# Editing a minibinder against a Litoribrevibacter glutaredoxin domain

The surface covered by this 90-residue minibinder ran across the target's strands and a neighbouring helical stretch, combining hydrophobic side chains with lysines, arginines and glutamates. The target was a glutaredoxin domain-containing protein from Litoribrevibacter.

Target sequence: MISSAGPIFAQNNQEIPDNHTQQQNKVFIFTQTYCPACIHAKQYMSEHKIEYVELDIETSPEALSAFERIKGRGVPLLIINKQMSYGFDPKFINAQLYQ

Starting binder: SNNVTIIIRWLETLPVRDPDGEREVTVEVRQRLTYPRREFSPEEAARRIARLAGGAKGLRVSADSARDLRRVADAMRRLGIPFRVGELLQ

Here is the predicted structure of the unmutated complex.
């Protein structure tokens, strides 16, 4: 008898949320011009068909105001499931959308 | 132009990190959707708006032409999304 929770639980690899969970996991990304990490994060999300709301703090006064009120410290800043992460971080993205 | 531009605005509640606890602030969010004319589908645009801003308060939709705005608005009404029409883009 094998008591392993790893690869033996193949159904655990199907942790992609149903329709209700996906609606609760909106993705916001604060960006600015000339931000290579922002470009990489957006490219990653587009390639994986992850929808996101882009909040460009240089071109949108609303985005800049929001960034300041949430005490943002740099870009890219991602917010998913009420959690914040800075920089291009595919592990964070996957954990919040598929875990 | 050869593009259709849709602007949506709505209110979102976002977190603020606080060492003593979590709090939230309400902010206005603005999203630009741009489609090549030949790829524009009001139905697909409305479904995307529903995923981005469905259920949010204060949702307003604008477009660069009255016809395209009307088509998106009709599709959103068919989906049951509450919204108001914004002004036309220039």
């Amino acid at each position: 008898m094998i008591s392993s929770a790893g690869p033996i639980f193949a159904q655990n690899n199907q942790e992609i949320p149903d329709n209700h969970t996906q609606q609760q996991n909106k993705v916001f990304i604060f960006t600015q011009t000339y931000c290579p990490a922002c470009i990489h994060a957006k490219q990653y999300m587009s390639e994986h068909k992850i929808e996101y709301v882009e909040l460009d703090i240089e071109t949108s006064p609303e985005a800049l105001s929001a960034f300041e009120r949430i005490k943002g410290r740099g870009v890219p800043l991602l917010i998913i499931n009420k959690q914040m992460s800075y920089g291009f971080d595919p592990k964070f993205i996957n954990a919040q959308l598929y875990q | 132009s050869n593009n259709v531009t849709i602007i949506i605005r709505w209110l979102e509640t976002l977190p603020v990190r606080d060492p003593d606890g979590e709090r939230e602030v309400t902010v206005e969010v603005r999203q630009r959707l741009t489609y090549p004319r030949r790829e524009f589908s009001p139905e697909e645009a409305a479904r995307r708006i529903a995923r981005l801003a469905g259920g949010a308060k204060g949702l307003r939709v604008s477009a660069d032409s009255a016809r395209d705005l009307r088509r998106v608005a009709d599709a959103m009404r068919r989906l049951g999304i509450p919204f108001r029409v914004g002004e036309l883009l220039q």

The binder met this surface with its first two strands, the loop between them and its first helix. All structures and binding outcomes here were computed, and none was measured. Each mutant was made from the current lead, initially the starting binder, and compared with it.

## 1. Q31K

Q31K in the binder was expected to lower affinity for the target. On the second strand, Q31 had rested against target V53 and hydrogen-bonded to the backbone of target E54. Lysine bonded to the backbone of target Y52 instead, and distant contacts disappeared, including the salt bridge from binder R9 to target E62. The shorter, neutral amide probably fitted this stretch of backbone better.

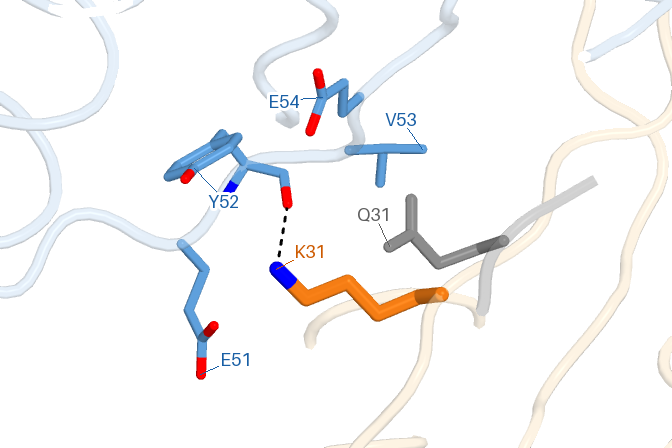
Q31K, with the old side chain in gray, the new one in orange and target E51, Y52, V53 and E54 in blue. Each close-up shows one of several predicted models, with close polar atoms joined by dashes; the text goes by what most predictions agree on, which may be fewer bonds.

## 2. I7E

In the presence of I7E, predicted binding appeared enhanced, and this mutant became the current lead. Neither residue at this first-strand position made a lasting contact with the target. Elsewhere, binder R17 gained a backbone-to-backbone hydrogen bond with target I70 and contact with target K71, while approaching the like charge of target R73. Any benefit was presumably indirect.

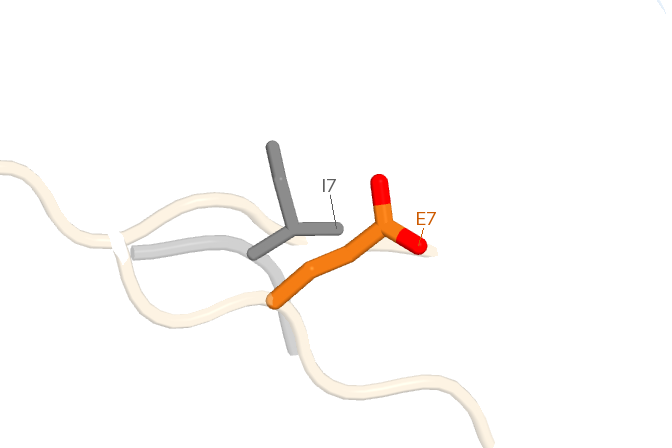
I7E, with no target residue near enough to be drawn.

## 3. E12F

Predicted affinity for the E12F mutant went down sharply. On the first strand, E12 had formed a salt bridge with target K26 while lying against target F28. With phenylalanine, the binder could not be placed reliably, so there were no new contacts to interpret. A bulky, nonpolar ring may have been a poor fit beside the lysine, even with an aromatic neighbour available.

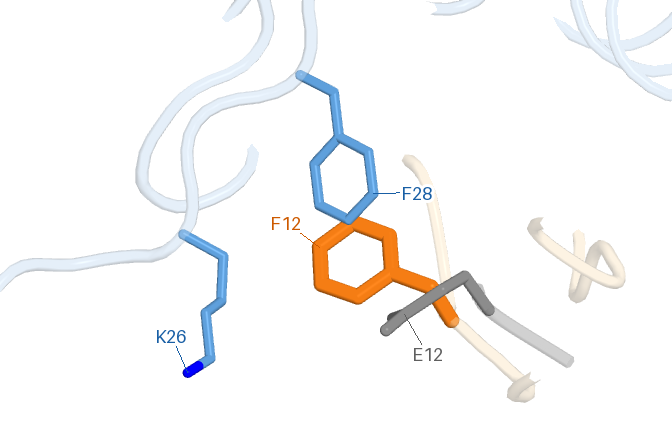
E12F, shown with target K26 and F28.

## 4. G86D

The G86D substitution reduced predicted affinity. This loop position near the binder's C-terminus had no persistent target contact before or after, although binder R17 lost its hold on target I70 and K71. Glycine allows backbone angles that most residues resist, which might have mattered, but no local contact explained the result.

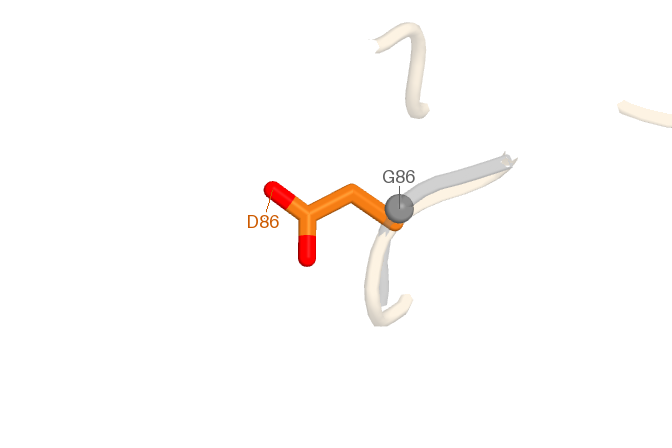
G86D, with no target residue within drawing distance.

## 5. E24A

Following E24A, modelled binding was reduced. E24, on the binder's second strand, had paired with target K82, whereas alanine had neither the charge nor the reach to do so. The salt bridge from binder R9 to target E62 and the contact of binder P15 with target M84 also went, so the cost may have been spread over several sites.

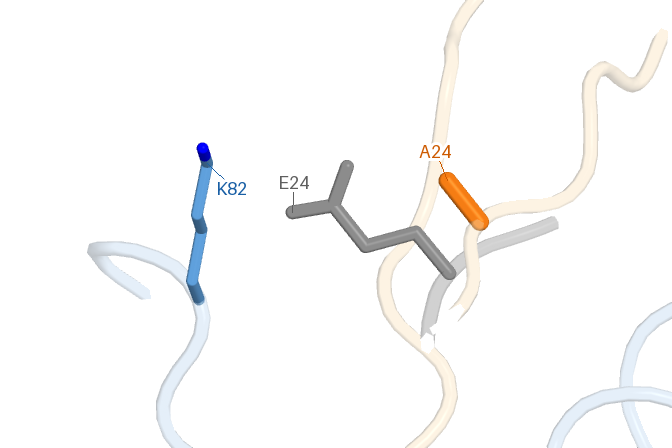
E24A, shown with target K82.

## 6. E12K

E12K in the binder was expected to lower affinity greatly, and no dependable bound arrangement emerged. The edit put a positive charge where glutamate had paired with target K26 and touched target F28. Repulsion between the lysines was a plausible contributor, though charge could not be separated from the change in side-chain length and shape.

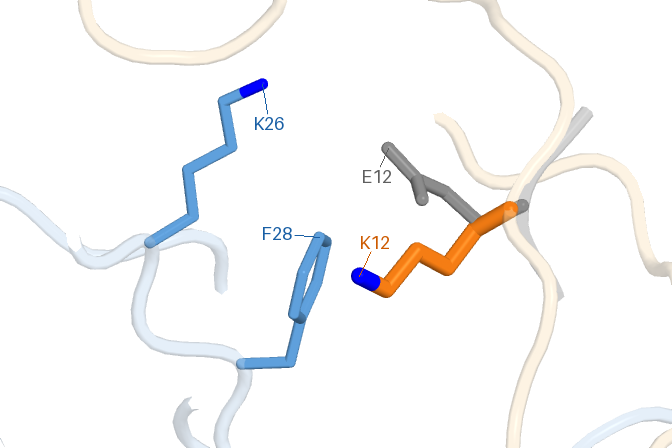
E12K, shown with target K26 and F28.

## 7. P15W

With P15W present, computed binding appeared diminished. At the end of the binder's first strand, proline had nestled among target I79, K82 and M84. Tryptophan kept only K82, and the adjacent binder residues V16 and R17 both lost contact with target K71. The site seemed to suit proline's compact ring and constrained backbone better than a large aromatic group.

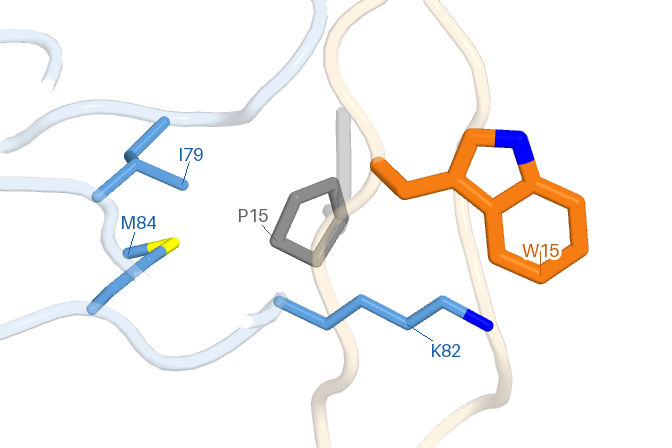
P15W, shown with target I79, K82 and M84.

## 8. V16W

Predicted affinity for the V16W mutant went down. Valine in the binder's loop had touched target I70 and K71. Tryptophan kept I70 but reached target I79 and M84, and the binder shifted. Binder P15 lost those same two partners, suggesting that the large ring gained its contacts by displacing a well-placed neighbour.

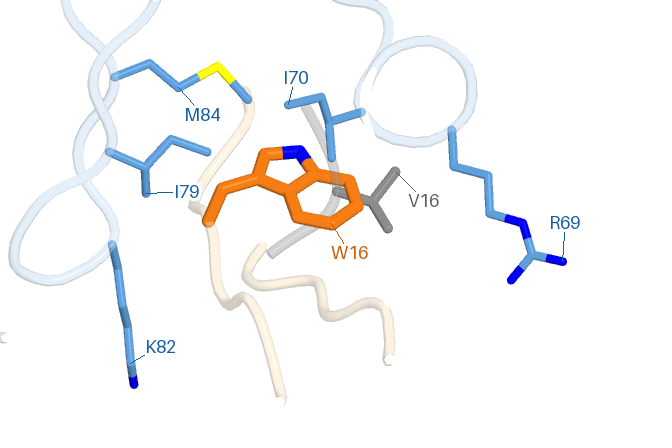
V16W, with the old binder laid onto the new pose, beside target R69, I70, I79, K82 and M84.

## 9. R9F

The R9F substitution was about neutral for predicted affinity and was not carried forward. Arginine on the first strand had formed a salt bridge with target E62, while phenylalanine found no stable partner. Binder L14 gained contact with target I79, and binder R17 lost target I70 and K71. The salt bridge looked dispensable, or else the new packing offset its loss.

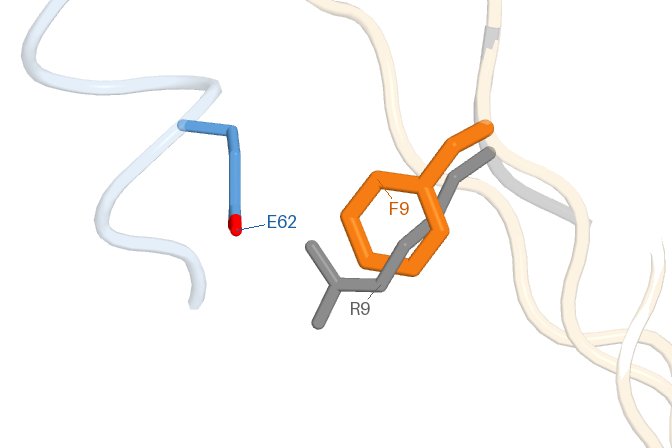
R9F, shown with target E62.

## 10. E24S

Following E24S, predicted binding was reduced. Serine, like alanine, gave up the salt bridge to target K82 and put nothing in its place. This time no other contacts changed, which strengthened the inference that the charge pair itself mattered and that a short polar group could not stand in for it.

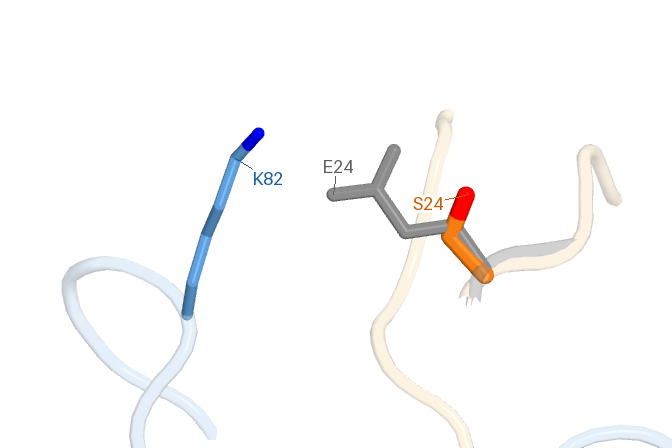
E24S, shown with target K82.

## 11. R17Y

R17Y in the binder was expected to lower affinity. In the current lead, this loop arginine lay along target K71, R73, M84 and Y86, with its backbone bonded to that of target I70. Tyrosine retained only M84. A long, flexible side chain probably followed this surface better than a rigid ring, despite the nearby positive charge of target R73.

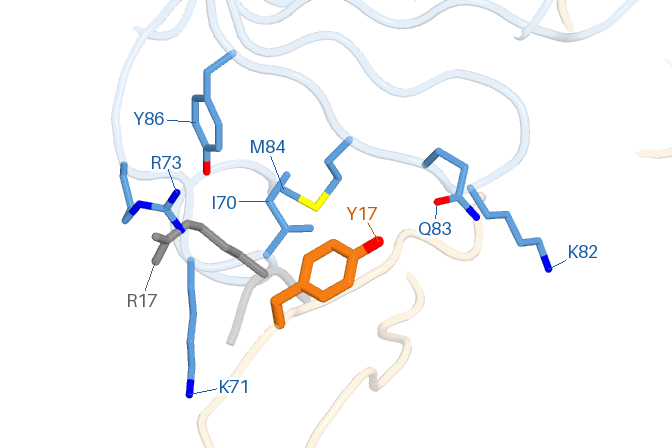
R17Y, with target residues including I70, K71, R73, M84 and Y86.

## 12. R30E

In the presence of R30E, modelled binding appeared diminished. On the current lead's second strand, R30 formed a salt bridge with target E62. Glutamate lost it and only grazed target E54, while binder R17 lost several contacts. Placing a negative charge beside this acidic part of the target was likely unfavorable.

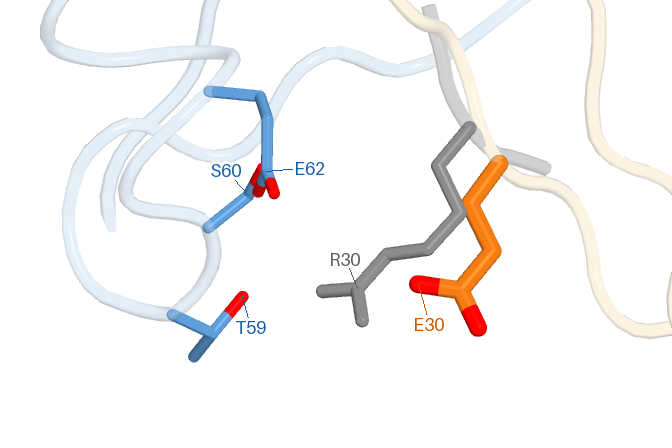
R30E, shown with target T59, S60 and E62.

## 13. V29I

Predicted affinity for the V29I mutant went up, and it became the current lead, carrying I7E as well. Valine on the second strand had only brushed target F28, V53 and L55. Isoleucine settled against L55, while binder V27 gained contact with target R69 and binder R30 with target E62.

The extra carbon plausibly closed a gap while preserving the beta-branched shape that suits a strand. Binder R17 lost its contacts with target I70 and K71 here too, so their loss alone was no reliable sign of a poorer design.

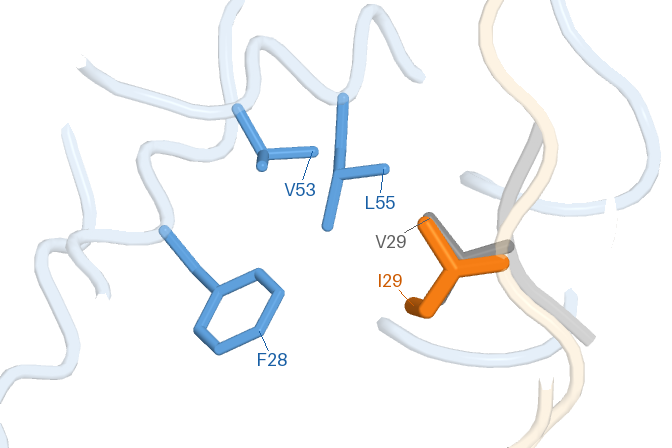
V29I, shown with target F28, V53 and L55.

## 14. P15I

The P15I substitution reduced computed affinity. Like tryptophan, isoleucine kept target K82 but lost target I79 and M84. The binder moved, its V16 took over those two partners, and its T13 lost a backbone hydrogen bond to target K82. Since a moderately sized hydrophobic residue also fell short, proline's particular geometry seemed to matter.

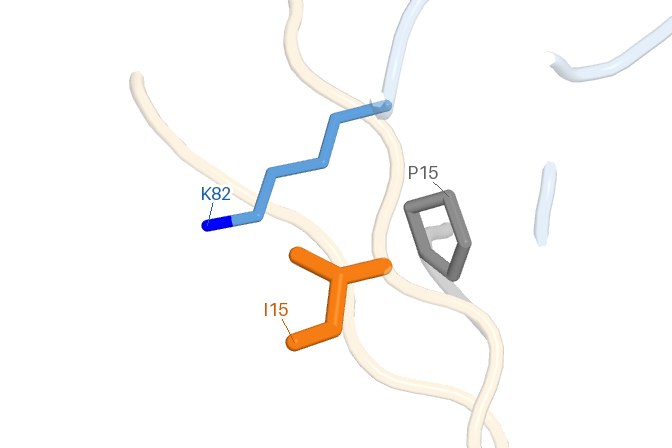
P15I, with the old binder laid onto the new pose, beside target K82.

## 15. E12Q

Following E12Q, predicted binding was essentially unaltered, and the edit was not kept. Glutamine stayed against target F28 without the salt bridge to target K26. The binder shifted, with its R17 regaining the backbone bond to target I70 and its T13 losing the one to target K82. Negative charge thus appeared optional when the side chain kept glutamate's shape and remained polar.

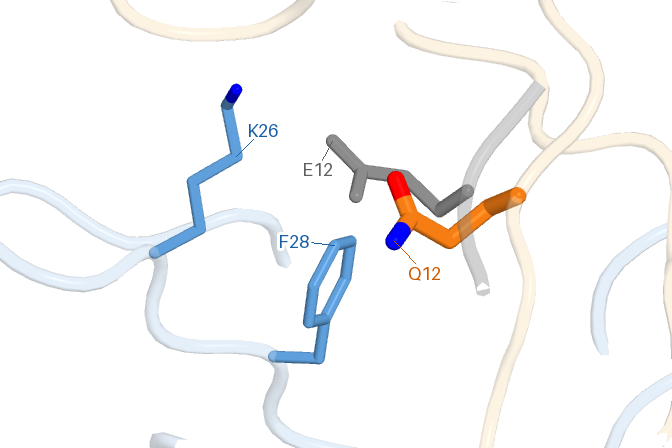
E12Q, shown with target K26 and F28.

## 16. E28F

E28F in the binder was expected to lower affinity. This second-strand glutamate had sat near the like charge of target E62. Phenylalanine removed that apparent repulsion and leaned against E62, but binder R9 lost its salt bridge there. R9F had shed that bridge at no clear cost, so the contacts did not fully explain the decline. Covering a carboxylate with a nonpolar ring may have contributed.

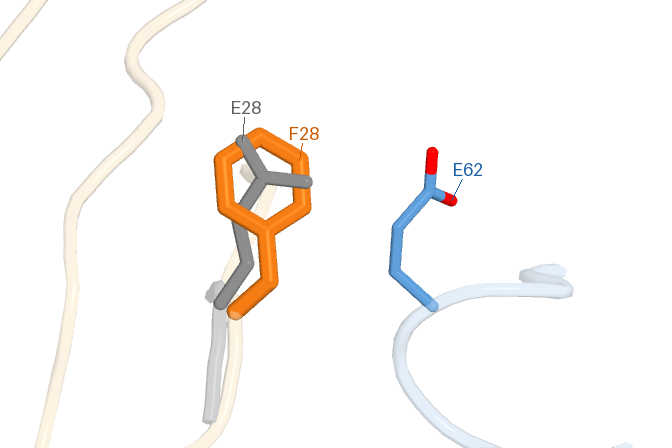
Binder E28F, shown with target E62.

## 17. G54A

With G54A present, predicted binding appeared enhanced, and the edit joined I7E and V29I in the current lead. Glycine, in the loop after the binder's first helix, had only skimmed target Q23 and K26. Alanine made a backbone hydrogen bond to K26 as the binder repositioned. A methyl group cannot form that bond itself, so it may have steadied the loop in a suitable conformation.

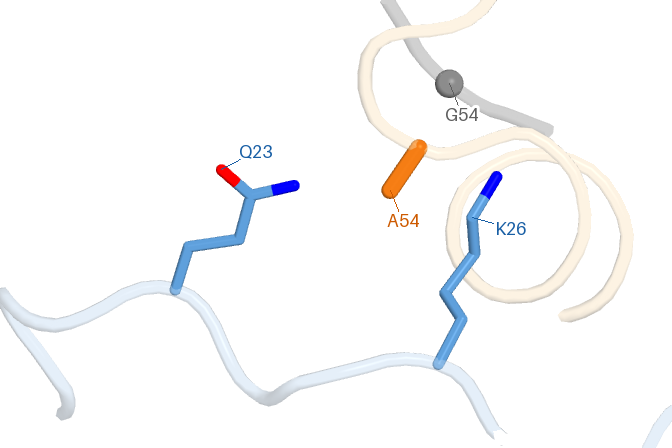
G54A, with the old binder laid onto the new pose, beside target Q23 and K26.

## 18. R51S

Predicted affinity for the R51S mutant went down. Arginine on the binder's first helix had formed a salt bridge with target E51. Serine still hydrogen-bonded to that glutamate, but the binder shifted and its L52 lost contact with the same residue. A short, neutral donor was apparently a poor replacement for a long, positive one.

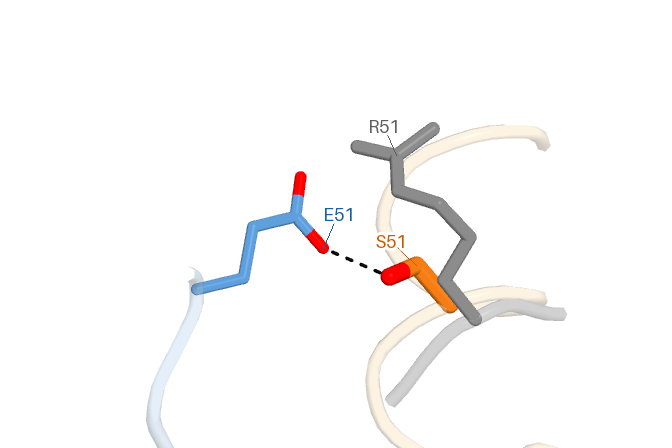
Binder R51S, shown with target E51.

## 19. E12H

The E12H substitution greatly reduced predicted affinity. Histidine kept contact with target F28 but lost the salt bridge to target K26. Polar links also broke between binder T13 and target K82, binder R30 and target E62, and binder Q31 and target E54. Because glutamine had been tolerated without the K26 bridge, the ring's shape was a likelier cause than the missing charge.

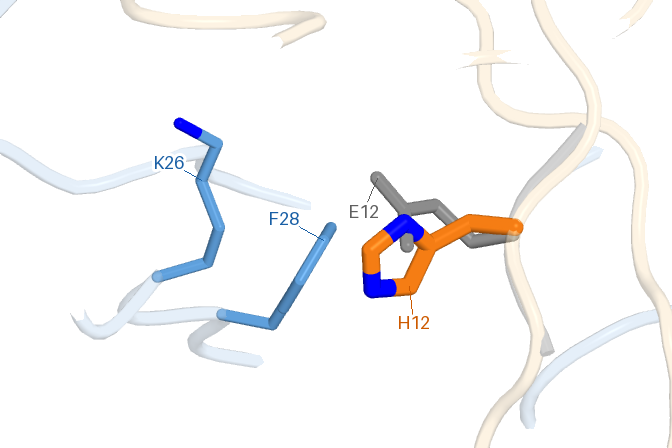
E12H, with the old binder laid onto the new pose, beside target K26 and F28.

## The final design and what the target wants

The best design combined I7E, V29I and G54A. Its predicted binding was far better than that of the starting binder, and its interface was modelled with confidence.

Final binder: SNNVTIEIRWLETLPVRDPDGEREVTVEIRQRLTYPRREFSPEEAARRIARLAAGAKGLRVSADSARDLRRVADAMRRLGIPFRVGELLQ

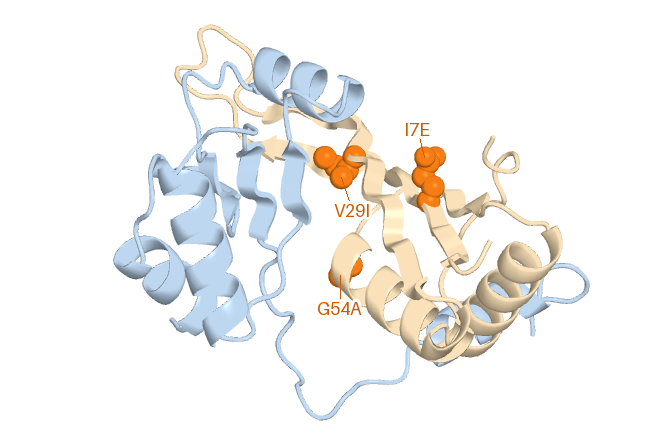
The whole final complex, with the target in pale blue, the binder in pale orange and the side chains that differ from the start as orange spheres.

On the hydrophobic surface, the predictions favored closely fitting side chains of modest size: binder I29 against target L55, binder P15 against target I79 and M84, and binder V16 against target I70. Binder W10 and L14 also covered this surface but were never varied.

Around it, they favored complementary charges, with binder E24 facing target K82, binder R30 facing target E62 and binder R51 facing target E51. Binder position 12, beside target K26 and F28, was the most sensitive site tested and suited a slender, polar glutamate or glutamine. Flexible R17 and the Q31 amide were worth keeping in the binder. So were its A54, with a backbone bond to target K26, and its E7, whose benefit no direct contact explained.

The predictions argued against rings or lysine at binder position 12, aromatic replacements at 15, 16, 17 and 28, and shortening or reversing the charged residues at 24, 30 and 51. At the interface itself, the edits they favored each added just one carbon where contact had been loose.